Side-chain changes in a minibinder against a polyketide cyclase family protein

The starting design was an 82-residue helical minibinder set against an Actinomycetota protein of the polyketide cyclase / dehydrase and lipid transport family. All structures and effects described here were predicted, and none rests on measured binding.

Target sequence: MRYRPITAGLAAAAACTVAAAYCAWVRPWVMTWGATEDEVAAKLPGDELLPGADGIATRAITIDAPPAAVYPWLAQMGPSPRGGAYTYDWIENLLGLDMHSTDRVLEEYQHPAVGDTIGHGAEASRIEIAEPDHAFVTRTADGDWVWSFTLVPVGQSTRLISRNRFRLPGLGKKLAMIPMEPGSLIMERKMLQGIKERAEALAHAE

Starting design: SFRRLLERLLDGFEEIFHDQFRDEVGDEFIDALFRLLRRKYRPEVRRAGDDPRRQRRVLSSFFRVMRGLIFKFFALQHARSQ

Predicted starting complex, target first:
Amino acid sequence: MRYRPITAGLAAAAACTVAAAYCAWVRPWVMTWGATEDEVAAKLPGDELLPGADGIATRAITIDAPPAAVYPWLAQMGPSPRGGAYTYDWIENLLGLDMHSTDRVLEEYQHPAVGDTIGHGAEASRIEIAEPDHAFVTRTADGDWVWSFTLVPVGQSTRLISRNRFRLPGLGKKLAMIPMEPGSLIMERKMLQGIKERAEALAHAE
Amino acid sequence: SFRRLLERLLDGFEEIFHDQFRDEVGDEFIDALFRLLRRKYRPEVRRAGDDPRRQRRVLSSFFRVMRGLIFKFFALQHARSQ
Repeated sequence: MRYRPITAGLAAAAACTVAAAYCAWVRPWVMTWGATEDEVAAKLPGDELLPGADGIATRAITIDAPPAAVYPWLAQMGPSPRGGAYTYDWIENLLGLDMHSTDRVLEEYQHPAVGDTIGHGAEASRIEIAEPDHAFVTRTADGDWVWSFTLVPVGQSTRLISRNRFRLPGLGKKLAMIPMEPGSLIMERKMLQGIKERAEALAHAE
Repeated sequence: SFRRLLERLLDGFEEIFHDQFRDEVGDEFIDALFRLLRRKYRPEVRRAGDDPRRQRRVLSSFFRVMRGLIFKFFALQHARSQ
């Protein structure tokens, strides 16, 4: 008796089970890391810019500083000569993004205006909302990616909520996005911690 | 050079693993893990030399291993956060 088809069927079933376990168990946590259920469910500034998103990642941390100490780091984000993204610069620069994370508030970037462009070429984004101490929202030129930061005061601290809303036309883009989601968590956790450290240092320096 | 690229990748991922996973597995475990990874990949880099096809195979293997480890450690973090 040959068991080749049965063995191949068992291997395929095992692979499908592992993939289903990831999508059902790990992926929801990856896409909502640090956020409360209320924050994930909340309507946030910028959500209206892409109401029919194919995917939404909502991540958050608590920063022990007021929103006024947090917002400057958002206002200046972006490739050189802006202040970087406070994540792994070596990764972003291998991808050609020209990111140089600074530990200084760059006064020349503290008044972003709606309509300003961050970055160059295909990765350029437009500032859609710039509300000091409250919200900073960008959107790609094709409109398929909206990235929002919302600052919510909690006592003397701030909840910083990072939400990415994106559209992925076609099955190929949808499938390609799934393996990139864990990498995005690594990059965003570093970024959120980088903003937290800078904001807390700024608040303590008076 | 390809050797310098792989060493930069190893150093960079070691930084990531310490930053992201020390609470679950500990810095000593991560140090030991990356000592083993260097023992695995340094000979492969030397054998690849200047051959672009072999270099691409080494990189593909390295990123596949990194992806697998990250996935396992995320699952561990998620399980412990429950």

The binder's first helix lay against target Y88, W90 and I186, with polar links to Y88, R189 and K190. Its third helix covered target Y22, W25, W29, P182, L185 and I186 and also reached R189. Each variant was made from the working design, the best at that point, and numbered positions always refer to the binder.

The first variant combined L to V at position 9, I to K at 70 and S to A at 81. Its predicted affinity declined sharply, and it could not be placed reliably on the target. Binder I70 had rested on target I186, a poor neighbour for a charge, but no substitution was isolated.

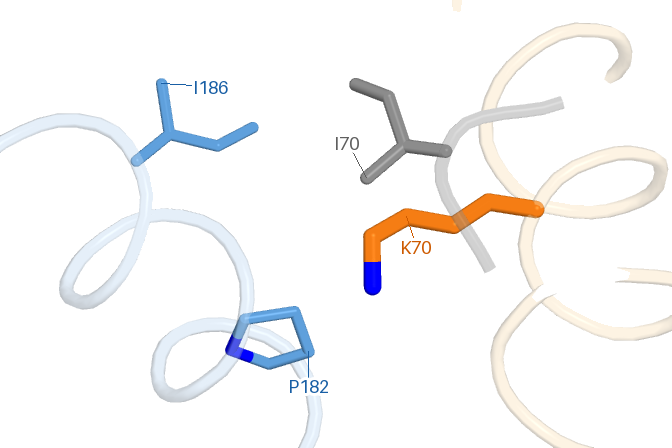
I to K at 70, overlaid on the earlier pose near target P182 and I186, with the old side chain gray, the new orange and target residues blue. These views use one predicted model apiece and draw its polar contacts as dashes; only those that persist from model to model count as bonds in the text.

Applied together, R to V at position 8 and H to Y at 78 were predicted to be very detrimental to binding. No dependable pose emerged. Position 8 had no steady contact, whereas the histidine had hydrogen-bonded to target W25 and lain against W25 and W29, an arrangement the longer tyrosine may not reproduce.

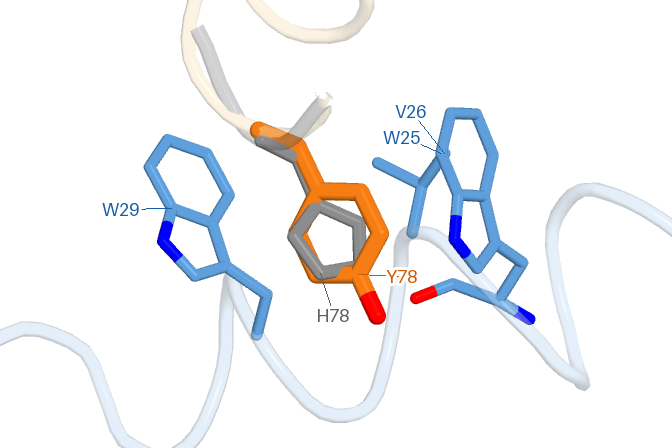
H to Y at 78, overlaid on the earlier pose near target W25, V26 and W29.

Between the working design and F to I at position 74, the far better predicted binder was the working design. The variant's placement was uncertain. The phenylalanine had sat among target W29, P182, L185 and I186. Isoleucine is also hydrophobic, but branches next to the backbone, a shape that may fit this pocket poorly.

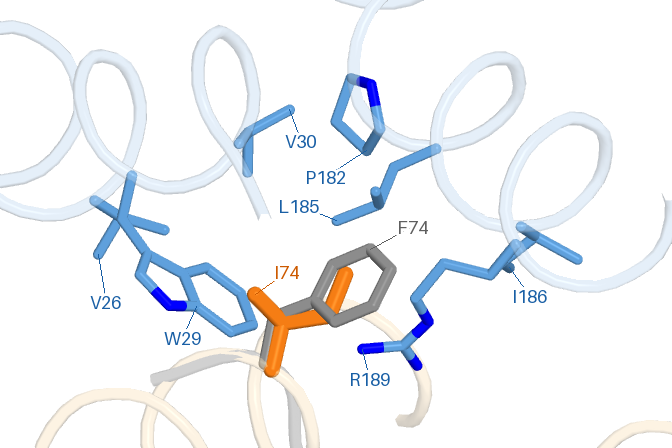
F to I at 74, overlaid on the earlier pose near target W29, P182, L185 and I186.

Against the working design, F to L at position 21 was expected to lose heavily on binding. It gave no trustworthy pose. The phenylalanine had only grazed target R189, so its contacts did not explain the loss.

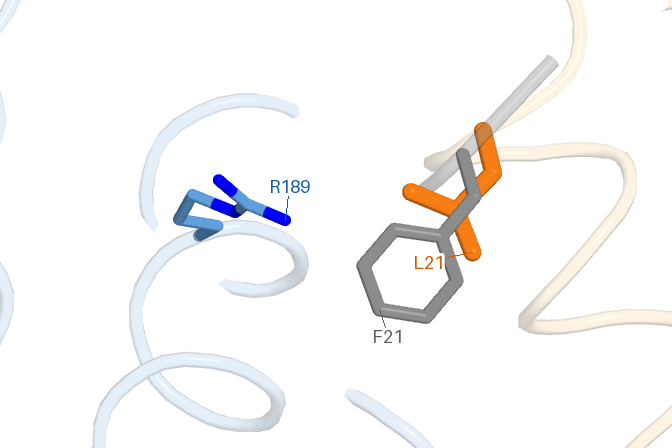
F to L at 21, overlaid on the earlier pose near target R189.

The joint effect of D to N at position 19, I to E at 70 and H to R at 78 on predicted binding was strongly negative. Position 19 kept its hydrogen bond to target Y88 but lost its salt bridge to K190. The glutamate put a charge against target I186, and the arginine retained only the backbone hydrogen bond to target W25. Any of these could have contributed.

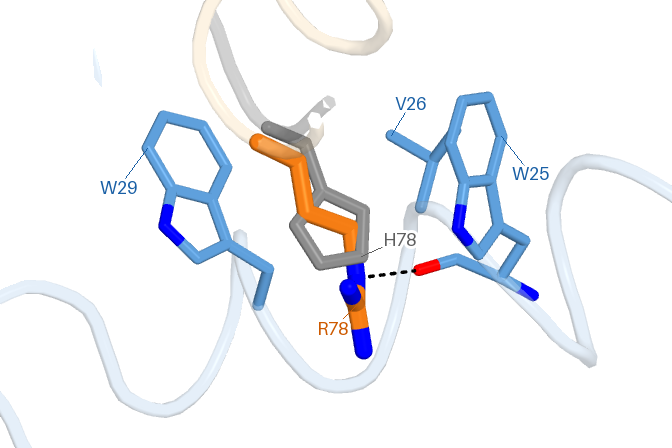
H to R at 78, with target W25, V26 and W29.

With L to I at position 9, G to M at 12 and Q to N at 20, predicted affinity declined. The methionine reached target W90 and I91, but binder F13 lost its contact with W90, suggesting that one contact had displaced another. The asparagine still hydrogen-bonded to target Y88 and R189 but gave up I186. Position 9 remained peripheral.

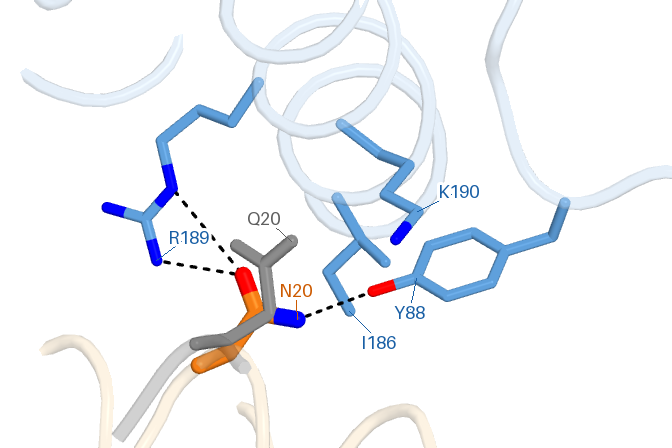
Q to N at 20, with target Y88, I186, R189 and K190.

Applied to this binder, Q to E at position 77 was predicted to benefit binding. The side chain still lay against target W29, while its hydrogen bond to R189 became a salt bridge. Adding a complementary charge without changing the reach probably explained the gain. This variant became the working design.

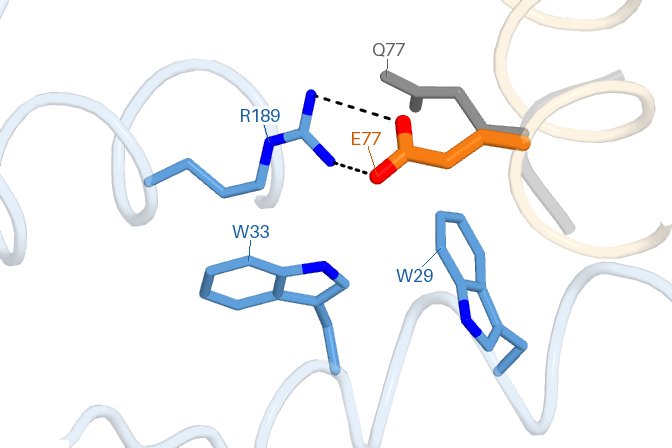
Q to E at 77, with target W29, W33 and R189.

The next variant carried I to V at position 16, Q to N at 20 and F to L at 74. It was a better predicted binder than the working design, and all three substitutions were carried forward. The valine kept target Y88 but left W90 and I186. The asparagine bonded to target Y88 and R189 and touched I186, and the leucine kept target W29, P182 and L185. Smaller side chains may have let the helices settle better, though none could be credited alone.

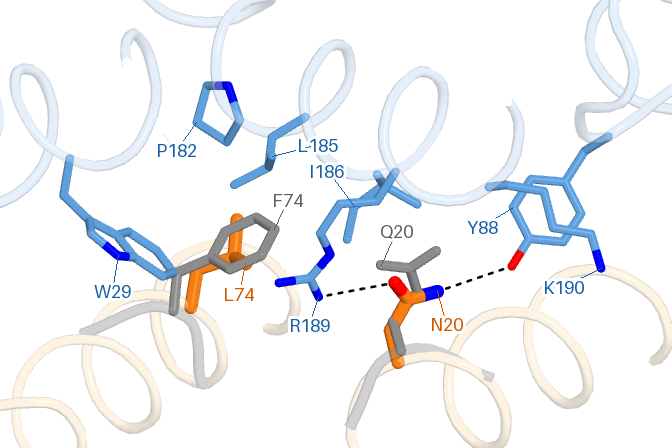
F to L at 74 and Q to N at 20, with target W29, Y88, P182, L185, I186, R189 and K190.

G to A at position 12 with V to I at 16 was expected to lose to the working design on binding. The alanine pressed on target W90, which the glycine had only brushed, and the isoleucine added target I91 to its Y88 contact. The added bulk perhaps held the first helix in a less favorable position.

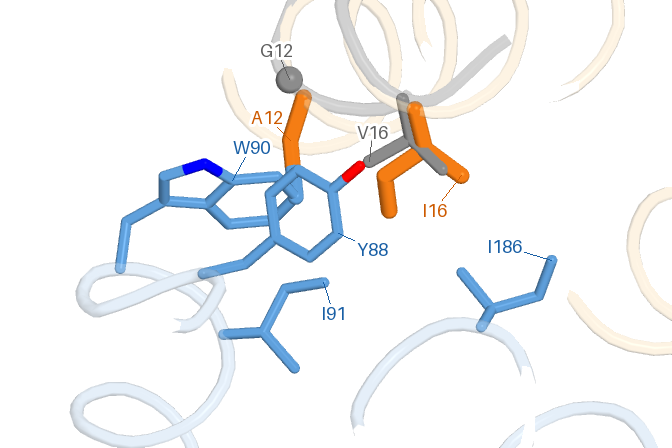
V to I at 16 and G to A at 12, with target Y88, W90, I91 and I186.

The predicted effect of K to Y at position 40 on binding was strongly negative. The variant could not be docked with confidence. This lysine, in the second helix, had no steady target contact, so the interface offered no explanation.

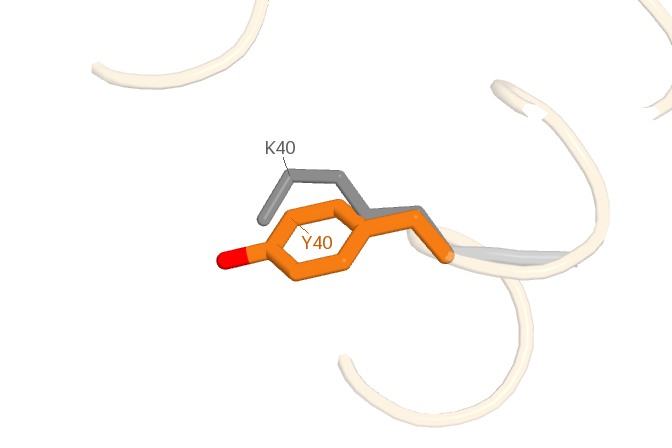
K to Y at 40, overlaid on the earlier pose, with no target residue close enough to draw.

For F to L at position 13 with F to Y at 71, predicted affinity held about steady, and the working design stayed. The leucine still met target W90, and the tyrosine still met target Y22 and V26. Both substitutions kept a nonpolar surface against the same partners.

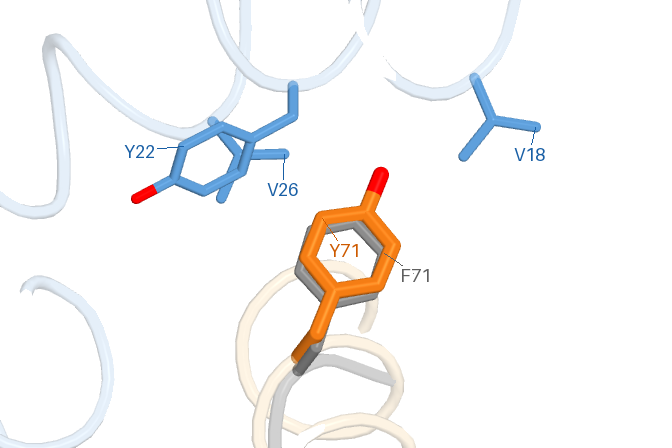
F to Y at 71, with target V18, Y22 and V26.

Together, I to S at position 70 and E to D at 77 were predicted to be very harmful to binding. The aspartate kept both target W29 and the salt bridge to R189, while the serine nearly lost target I186. That pointed to lost hydrophobic cover at 70, although the shorter acid might also have been costly.

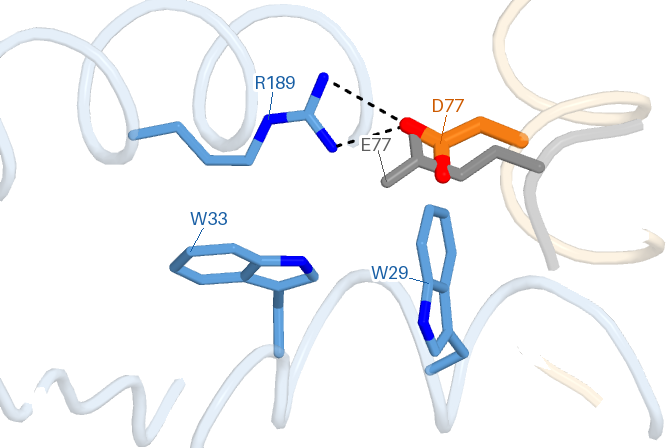
E to D at 77, with target W29, W33 and R189.

E to Q at position 15, V to W at 16 and A to Q at 75 made a far poorer predicted binder than the working design. Its pose was unreliable. Position 15 had only skimmed target W90, and position 75 target W25 and V26. Tryptophan may have been too large for the valine's place beside target Y88, but it was not tested alone.

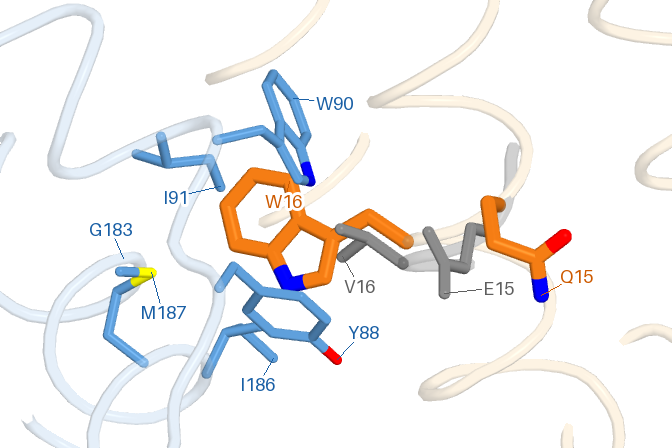
V to W at 16 and E to Q at 15, with target Y88, W90, I91 and I186.

Against the working design, R to H at position 67 with F to V at 71 was expected to win on binding. The arginine had hardly reached target P179, whereas the histidine lay against it and hydrogen-bonded to its backbone. The valine kept target Y22 and exchanged V26 for P182. The pair probably seated the third helix better against these prolines, and both were carried forward.

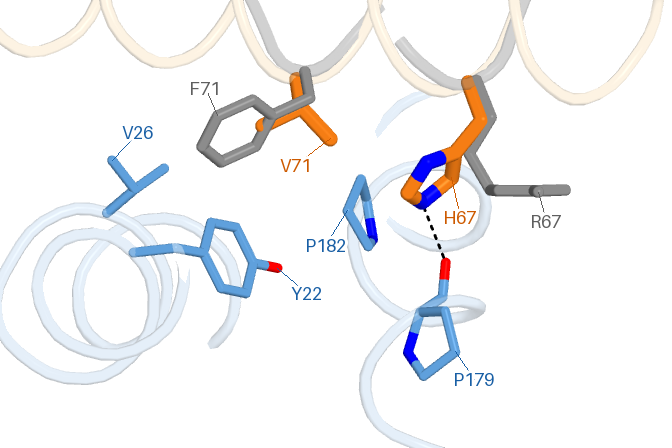
F to V at 71 and R to H at 67, with target Y22, V26, P179 and P182.

The effect of L to R at position 74 on modelled binding was strongly negative. The arginine kept target W29 and L185, lost P182, and brought a positive charge close to R189. Binder N20 also lost target I186, binder V71 lost target Y22, and binder H78 lost its bond to the target W25 backbone. Repulsion and a charge in a hydrophobic pocket probably unsettled both helices.

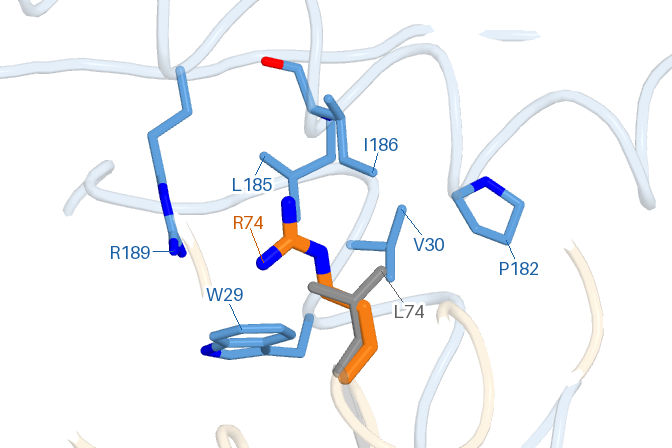
L to R at 74, with target W29, P182, L185, I186 and R189.

With F to E at position 21 and A to V at 79, predicted affinity fell steeply. By now the phenylalanine rested on target I186, and the alanine on target W25. Neither replacement held a steady contact, and a new contact between binder I70 and target P182 evidently did not compensate.

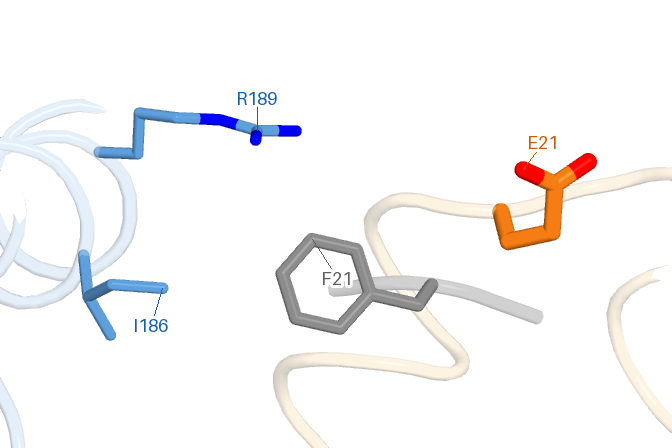
F to E at 21, with target I186 and R189.

G to Y at position 12 with D to M at 19 was predicted to be detrimental to binding. The tyrosine gained contact with target W90. The methionine lay against target Y88 and K190 but could form neither the aspartate's hydrogen bond nor its salt bridge. Lost polar pairing, bulk at 12, or both may have been responsible.

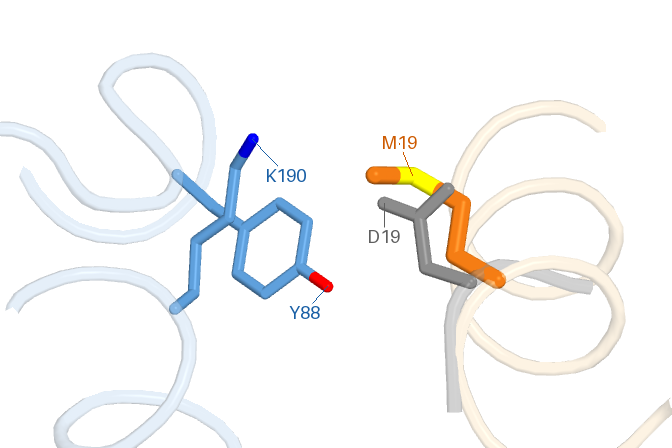
D to M at 19, with target Y88 and K190.

Between the working design and I to V at position 70, neither was clearly the better predicted binder, and the isoleucine stayed. The valine kept target I186 and added P182, suggesting that a slightly smaller hydrophobic side chain sufficed.

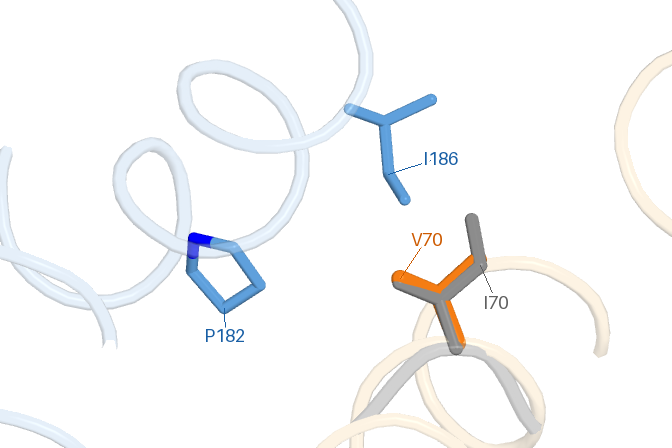
I to V at 70, with target P182 and I186.

The best design overall carried V16, N20, H67, V71, L74 and E77. It was predicted to bind far better than the start, with a confidently modelled interface.

Final design: SFRRLLERLLDGFEEVFHDNFRDEVGDEFIDALFRLLRRKYRPEVRRAGDDPRRQRRVLSSFFRVMHGLIVKFLALEHARSQ

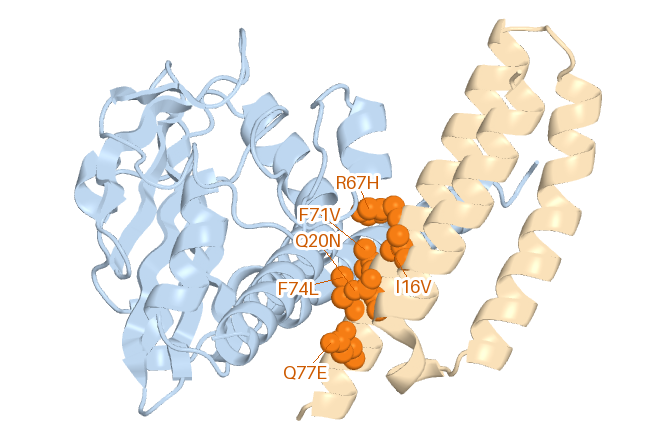
The whole final complex, with the target pale blue, the binder pale orange and side chains that differ from the start as orange spheres.

For this target, the predictions favored a hydrophobic centre bordered by polar partners. The centre took leucine or phenylalanine at position 74 against target W29, P182 and L185, isoleucine or valine at 70 against I186, and phenylalanine at 21. At the border, glutamate at 77 paired with target R189, aspartate at 19 with Y88 and K190, and histidine at 78 with W25. Valine at 16 and asparagine at 20 beside target Y88, and histidine at 67 and valine at 71 near its prolines, were favored as parts of combinations. Position 13 accepted phenylalanine or leucine against target W90.

The predictions argued against isoleucine or arginine at 74, leucine at 21 and tyrosine at 40. Less certainly, because other substitutions came along, they also disfavored polar residues at 70, replacing binder D19 or H78, and adding bulk at 12 or 16, where extra contacts did not bring better predicted binding.